# Designing a minibinder against an HPt domain

A phenylalanine on one helix of the target stands out in this site, surrounded by side chains from the binder's first helix and flanked by acidic residues. The target is an HPt domain-containing protein from Pseudomonadota, and the design is an 84-residue minibinder. All structures and binding outcomes here come from computed predictions of the interface, not from measurement.

Target sequence: MNKTIDQVIDIKYLKSIIDDDKEFEKELFLIFFENAQKNIEKLNEAIISQDKNSWYMAAHAFKGASASIGAFELAKILEIAQKSLDANEESKIRIIENIKQELASVKYFIDHGI

Starting design: EEEEDDDEFFFFLIKPIFRPLRRLVRRYRALEEAGDDEEADEIREDIRSAILIIFGIFNNDDFSSPAGRERLRELLEELRRRLR

Structure prediction before any mutation:
Amino acid sequence: MNKTIDQVIDIKYLKSIIDDDKEFEKELFLIFFENAQKNIEKLNEAIISQDKNSWYMAAHAFKGASASIGAFELAKILEIAQKSLDANEESKIRIIENIKQELASVKYFIDHGI
Amino acid sequence: EEEEDDDEFFFFLIKPIFRPLRRLVRRYRALEEAGDDEEADEIREDIRSAILIIFGIFNNDDFSSPAGRERLRELLEELRRRLR
Repeated sequence: MNKTIDQVIDIKYLKSIIDDDKEFEKELFLIFFENAQKNIEKLNEAIISQDKNSWYMAAHAFKGASASIGAFELAKILEIAQKSLDANEESKIRIIENIKQELASVKYFIDHGI
Repeated sequence: EEEEDDDEFFFFLIKPIFRPLRRLVRRYRALEEAGDDEEADEIREDIRSAILIIFGIFNNDDFSSPAGRERLRELLEELRRRLR
């Protein structure tokens, strides 16, 4: 892993809301990753349908979810995505790949303990 | 650098909500363990809804405007109702 956890997740914030409750942590991240996958699917669908509003709304929703768990770098990437609703297809595909890479970093740290 | 002050205000408002949410998750797990599947499913939907509302709270880009503050108040009130 070429990133430190502090570059991916605000651990102080996340610990403050989880408070060492492992069952809550499990449910929170289950719902987060389900929501993340649904929003990635919506982003891909928005490219295919050329629906800029669907792109904007999916990026916006995913940004809020990312911020809520302290994944502020992912939230920053998603803010850029949200503002790129007028970008061409190639750029949007690259943005989705960046989102997936940062999401994978989040999953890695959650799976290996925070 | 303004983000630090906003974080403290936001933290003060939103952090207390996580305690009743954690209690709700524990109730869900207790019902699931006891085999009370219908009640467990209802609680799980409340947990999912509450977490999605929290996602929406963090999605409010404009807490400084009257409209943004009203939206935040509405979301917090809805969250409180679900977490009873």

That phenylalanine is target F24. The binder's second helix lies along target L28 and I31, and the loop after it reaches target H60 through S68. Each candidate makes substitutions in the incumbent, the best binder so far, and they carry forward only if the candidate ranks higher.

## 1. F18A, R26P and D61N

In the binder's first helix, F18 rests on target I17 and F24, and R26 pairs with target D21. Loop residue D61 engages target H60 and K63. The combined change is predicted to hurt binding severely, and no reliable pose emerges. Lost aromatic packing and a helix-breaking proline are both plausible causes.

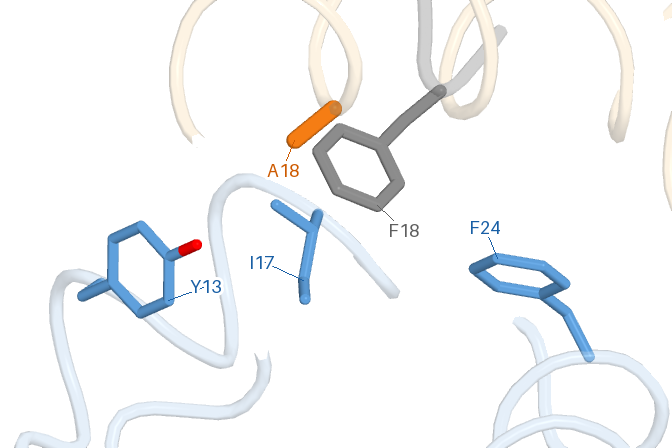
F18A beside target Y13, I17 and F24, with the old side chain gray, the new one orange and target residues blue. Throughout, dashed lines are the polar contacts of just the one model drawn; the text counts only contacts that most of the models share.

## 2. F18V, R29A and L52F

Binder F18 spans target I17 and F24, R29 forms salt bridges with target E23 and E27, and L52 grazes target N35. Set against the incumbent, this variant is a weaker predicted binder. F52 packs against target I31 and N35, but V18 no longer reaches target F24, and A29 merely touches target E23. Binder R22 trades its hydrogen bond to target I17 for a salt bridge with target D21. The losses probably outweigh the gains.

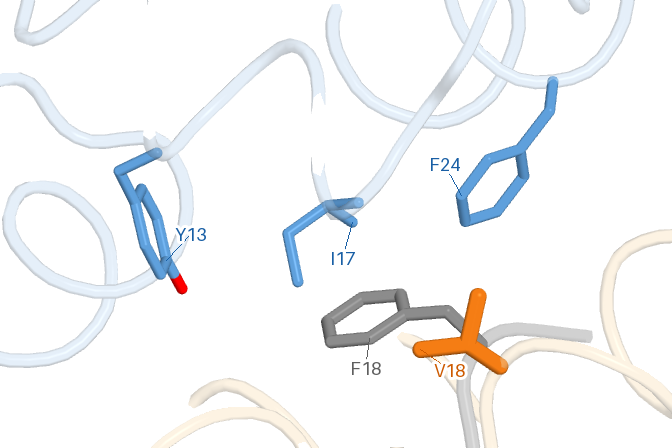
F18V with target Y13, I17 and F24.

## 3. R48I and I54H

On the binder's second helix, R48 lies against target I31 and pairs with E34, while I54 brushes target S68. The sequence containing these substitutions is predicted to bind far more loosely. Its placement is uncertain, but isoleucine cannot form a salt bridge, and a polar histidine may disturb packing around position 54.

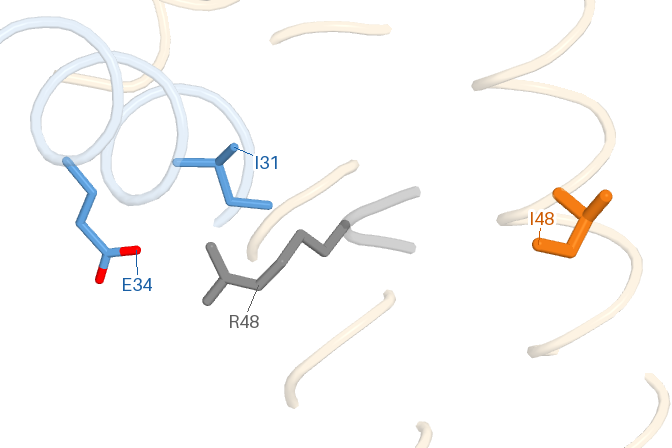
R48I, laid onto the earlier design's pose, with target I31 and E34.

## 4. K15G, V25I and D61R

Binder K15 skims target S16, V25 sits on target F24 and E27, and D61 bonds with target H60 and K63. Honestly, the mutant looks like a large step backward in the prediction. I25 keeps the same partners, while G15 and R61 make no lasting contact. Glycine may loosen the helix, and arginine may be repelled by target K63.

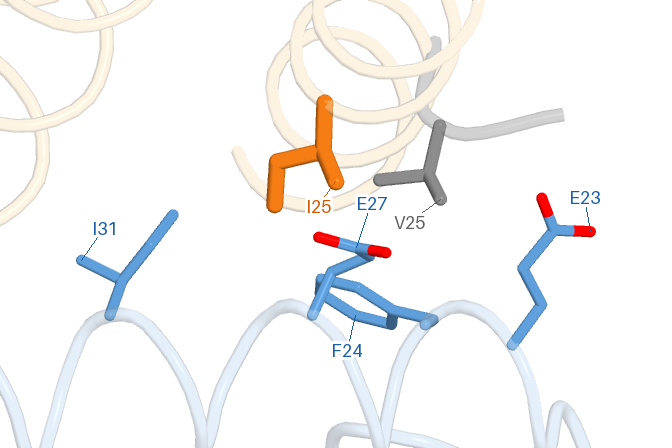
V25I with target E23, F24, E27 and I31.

## 5. I54T and F55W

Binder I54 only grazes target S68, whereas F55 nestles among target I31, F32, N35, A65 and S68. The change is predicted to hurt binding badly, leaving no dependable pose. Tryptophan may be too large for this pocket, and threonine may weaken the helix beside it.

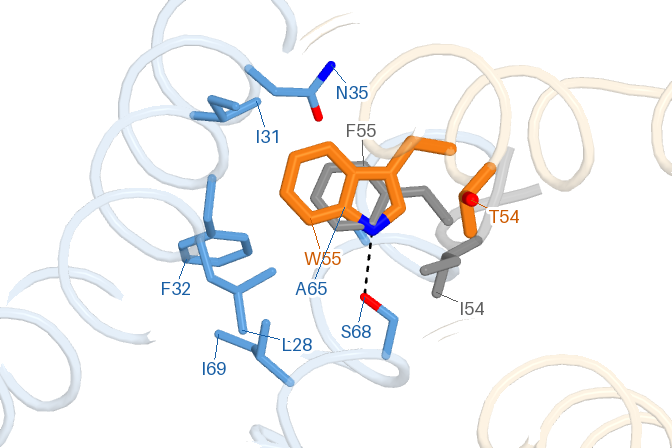
F55W and I54T with target L28, I31, F32, N35, A65, S68 and I69.

## 6. K15S and L21N

In the first helix, binder K15 lightly touches target S16, and L21 leans on target F24. This variant is predicted to be a much weaker binder than the incumbent and cannot be placed with confidence. A likely problem is asparagine's amide, which needs hydrogen-bond partners that a phenyl ring does little to supply, though K15S may contribute.

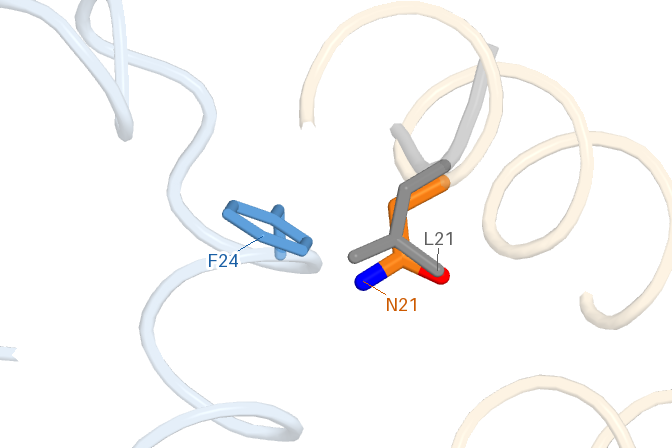
L21N, laid onto the earlier design's pose, with target F24.

## 7. F11S and R26Q

Binder F11 has no consistent target contact, and R26 makes a salt bridge with target D21. The sequence containing both substitutions is predicted to bind about as tightly as the incumbent, which stays. S11 remains out of contact, and Q26 just reaches target D21. Binder R29 loses its bridge to target E27 and settles against E23. These salt bridges seem to contribute little, perhaps because water competes for the charges.

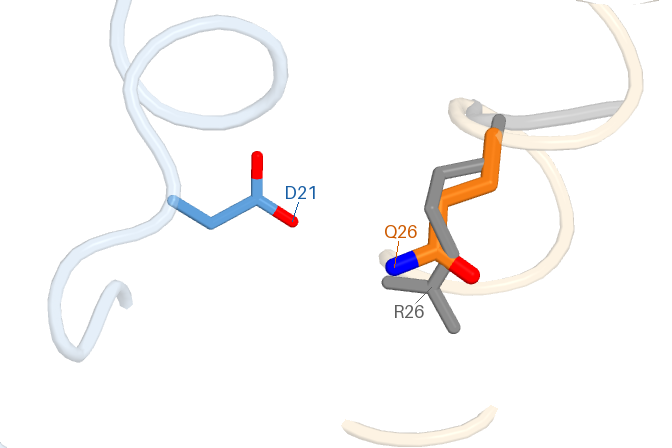
R26Q with target D21.

## 8. F18L and F55L

Binder F18 covers target I17 and F24, and F55 occupies the pocket between target I31, F32 and A65. Frankly, the modelled mutant looks like a major setback, with no trustworthy pose. Leucine is hydrophobic but smaller and not flat, which suggests that shape matters at one or both positions.

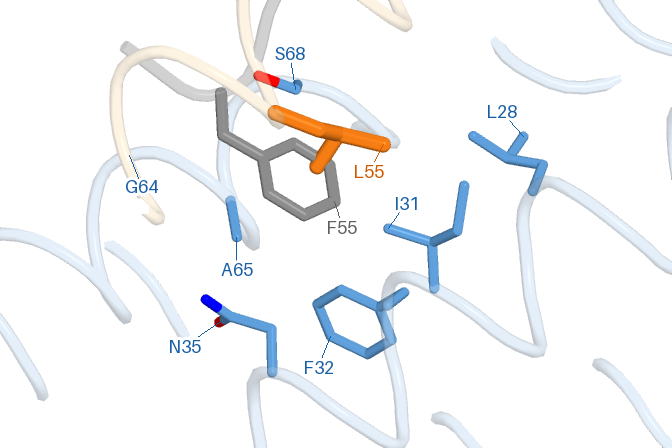
F55L with target L28, I31, F32, N35, G64, A65 and S68.

## 9. F18L, Y28W and L52Y

Binder F18 contacts target I17 and F24, while Y28 and L52 skim target E27 and N35, respectively. The change is expected to hurt binding greatly, and no clear pose forms. Sharing F18L with the previous candidate casts suspicion on that substitution, but the enlarged side chains could also crowd the interface.

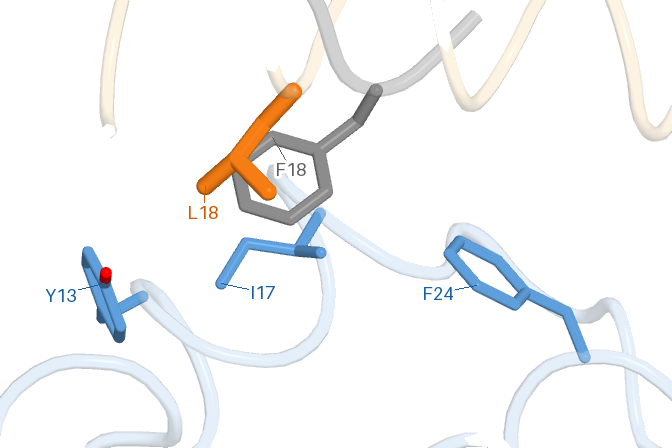
F18L with target Y13, I17 and F24.

## 10. R26T and N59H

Binder R26 pairs with target D21, and loop residue N59 hydrogen-bonds to the backbone of target H60 and G64. Compared with the incumbent, the variant is a weaker binder in the prediction. H59 bonds to target H60 and packs against G64, while T26 loses contact. Binder R22 gives up its hydrogen bond to target I17, and R29 its bridge to target E27. Candidate 7 tolerates the same salt-bridge losses, so the altered hydrogen bonds or threonine's poor fit in a helix seem likelier causes.

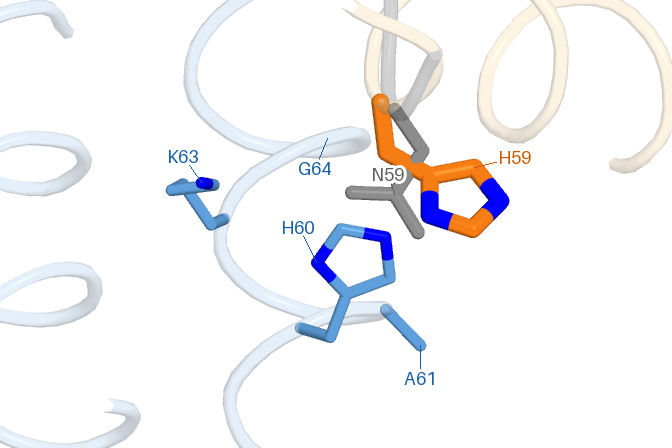
N59H with target H60, A61, K63 and G64.

## 11. I51E and F55V

Binder I51 rests on target L28 and I31, one helical turn from F55 in its pocket beside target F32. The sequence containing this pair is predicted to bind much more loosely, and its pose is unresolved. Glutamate probably brings a charge onto a nonpolar patch, while valine would leave much of the pocket empty.

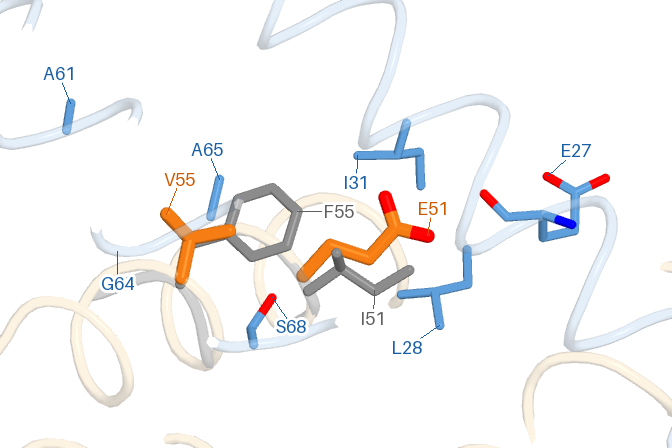
F55V and I51E, laid onto the earlier design's pose, with target residues including L28, I31, A65 and S68.

## 12. N59A and D61P

In the binder's loop, N59 bonds to the backbone of target H60 and G64. D61 hydrogen-bonds to target H60 and pairs with K63. Honestly, the mutant looks like an improvement in predicted binding, and it becomes the incumbent. A59 simply rests on target H60, P61 makes no stable contact, and binder R29 gains packing on target E23. The contacts do not readily explain the gain. Proline may stiffen the loop, or the old polar groups may have cost more to strip of water than their bonds repaid.

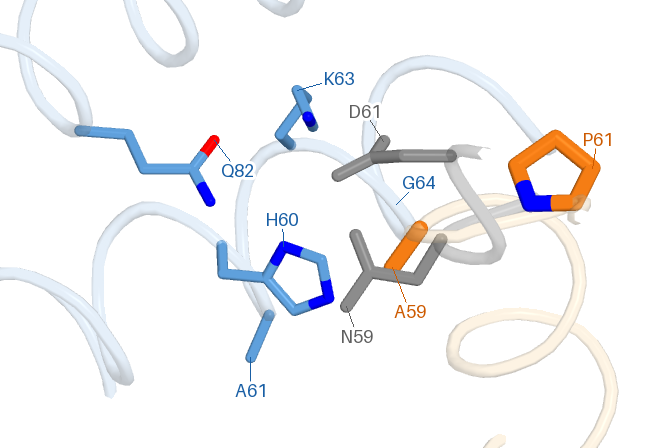
N59A and D61P with target H60, A61, K63, G64 and Q82.

## 13. R22K, R48K and A59Q

Binder R22 bonds to the backbone of target I17 and pairs with D19, R48 pairs with target E34, and A59 touches target H60. The change is predicted to help binding, and all three substitutions join P61 in the new incumbent.

K22 drops the salt bridge but hydrogen-bonds to the backbone of target I17 and I18, where carbonyls at a helix end should suit a positive charge. K48 keeps target E34 and packs against I31, and Q59 lies across target K63, G64 and A67. Elsewhere, binder E3 pairs with target K63, F11 meets target I17 and R44 meets target I31, while F58 leaves target Y13. The gain may be spread across these contacts, and no single substitution can take the credit.

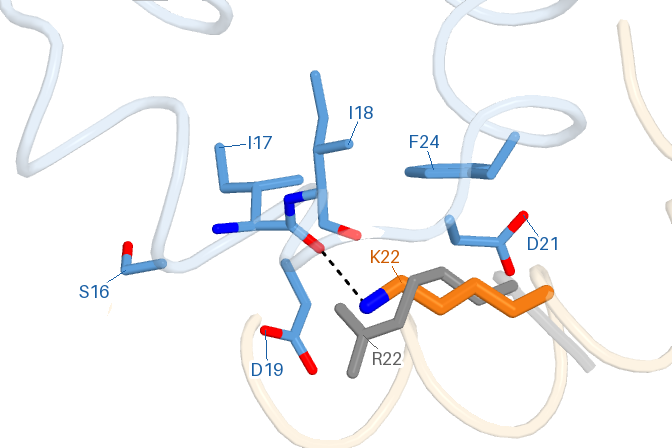
R22K with target S16, I17, I18, D19, D21 and F24.

## 14. E3K and F11Y

Binder E3 now pairs with target K63, and F11 lies on target Y13 and I17. Set against the incumbent, the variant is computed to be a weaker binder. Y11 keeps its packing and adds a hydrogen bond to target S16, but K3 loses contact and binder Q59 slips off target G64. Charge reversal near target K63 is a plausible cause, although tyrosine may carry its own cost.

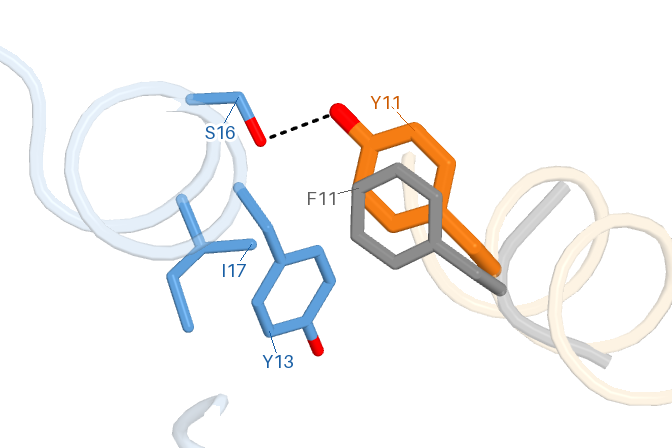
F11Y with target Y13, S16 and I17.

## 15. L21A and R44F

Binder L21 sits against target F24, while R44 pairs with target E27 and touches I31. The sequence containing these substitutions is predicted to bind more loosely. A21 still meets target F24, but F44 only skims target E27 and L30. Binder F11 shifts from target I17 to K12 and S16, binder E3 loses target K63, and binder K22 loses target D21. The smaller alanine may let the first helix shift, compounding the lost salt bridge at 44.

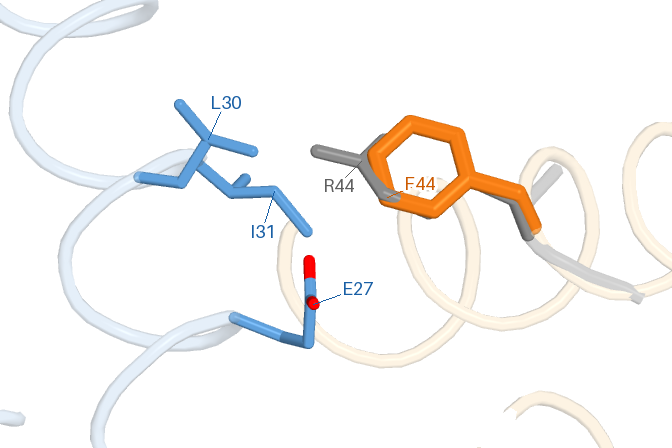
R44F with target E27, L30 and I31.

## 16. L21A and I51V

Binder L21 contacts target F24, and I51 covers target L28 and I31. In the prediction, this mutant honestly looks like a step backward. Both smaller residues keep their partners, and the first helix finds new contacts with target Y13 and S16. However, binder E3, F11 and K22 lose the same contacts as in candidate 15. Trimmed side chains can apparently still touch a surface while filling it less well.

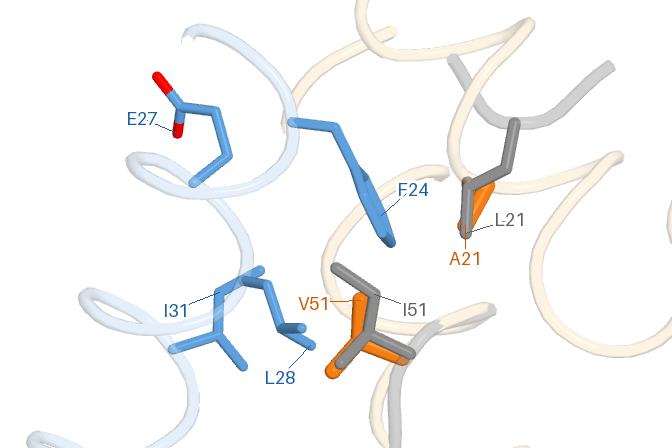
I51V and L21A with target F24, E27, L28 and I31.

## 17. F11Y and E42A

Binder F11 packs against target Y13 and I17, while E42 in the second helix has no regular target partner. The change is predicted to hurt binding. Y11 only brushes target S16, A42 stays out of contact, and binder Q59 loses target G64. The added hydroxyl may suit this nonpolar patch poorly, though an indirect effect of E42A remains possible.

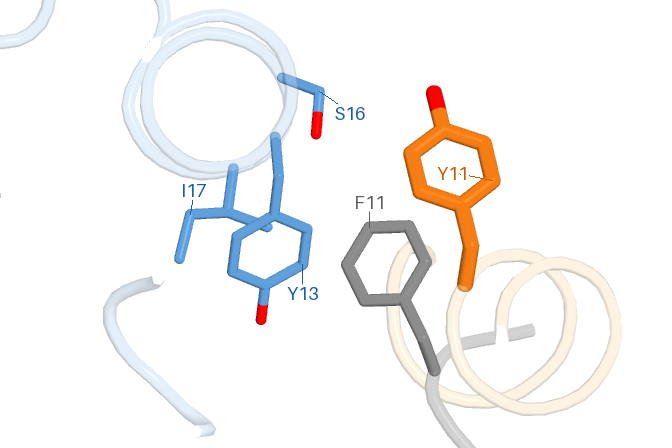
F11Y beside target Y13, S16 and I17.

## 18. L21A, D36E and F63V

Binder L21 rests on target F24, and the binder's loop residues D36 and F63 make no persistent target contact. The variant is a weaker predicted binder than the incumbent. A21 still touches target F24, E36 remains free, and V63 reaches target F72. Binder E3, F11 and K22 again lose the contacts they lose in candidates 15 and 16. That recurrence points toward L21A, although it is never tested alone.

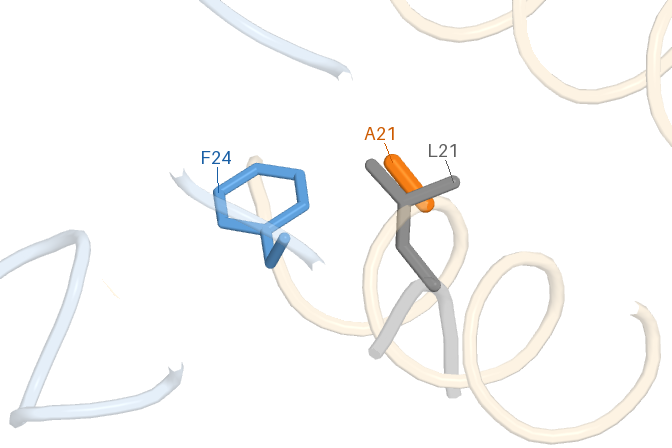
L21A with target F24.

## 19. F11Y, F18Y and Y28M

Binder F11 lies on target Y13 and I17, F18 on target I17 and F24, and Y28 on target E27. The sequence containing all three substitutions is expected to bind more loosely. Y18 and M28 keep their partners, but Y11 disengages, binder E3 loses target K63, and binder R44 leaves target I31. Every candidate with F11Y ranks lower, suggesting a preference for phenylalanine, although other substitutions always accompany it.

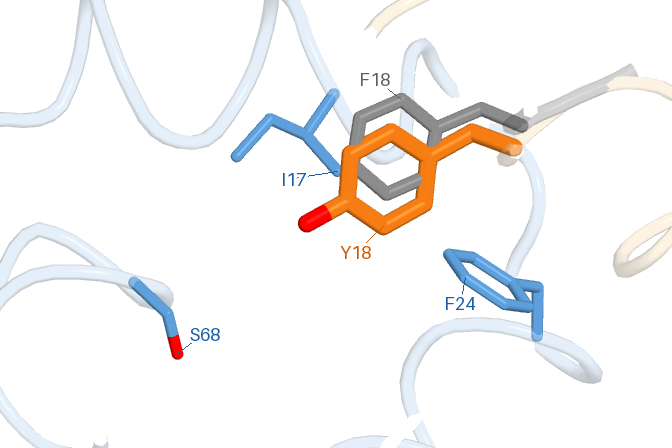
F18Y with target I17, F24 and S68.

## The best design

Candidate 13 is the best overall, and its predicted binding is far better than that of the starting design, with a confidently modelled interface. Relative to the start, it carries R22K, R48K, N59Q and D61P.

Final design: EEEEDDDEFFFFLIKPIFRPLKRLVRRYRALEEAGDDEEADEIREDIKSAILIIFGIFQNPDFSSPAGRERLRELLEELRRRLR

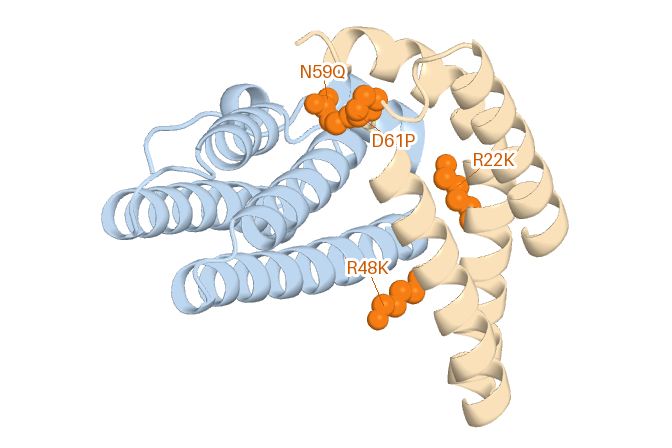
The final complex, with the target pale blue, the binder pale orange and side chains that differ from the start as orange spheres.

## What this target wants from a binder

The predictions favor a closely fitted hydrophobic core. On the binder's first helix, F18 and L21 cover target F24, and F11 extends the packing over target Y13 and I17. On the second, I51 covers target L28 and I31, while F55 fills the pocket lined by target F32, A65 and S68. Candidates that shrink these core residues or make them more polar generally rank lower, as does the one with tryptophan at 55. The exception is F11S, tolerated in a design where position 11 does not yet engage the target.

Around the core, the predictions favor lysine at binder position 22, facing the backbone of target I17 and I18, and lysine at 48, beside target I31 and E34. Binder R29 and R44 complement the acidic patch at target E23 and E27, and binder E3 complements target K63, while the salt bridge from binder R26 appears dispensable. In the loop, the preferred design has F58 and Q59 lying over target G64 and A67, followed by proline at 61.

The predictions argue against a charge at binder position 51, positive residues near target K63, tyrosine at 11, and glycine or proline within the first helix. Because every candidate combines substitutions, each of these preferences is an inference.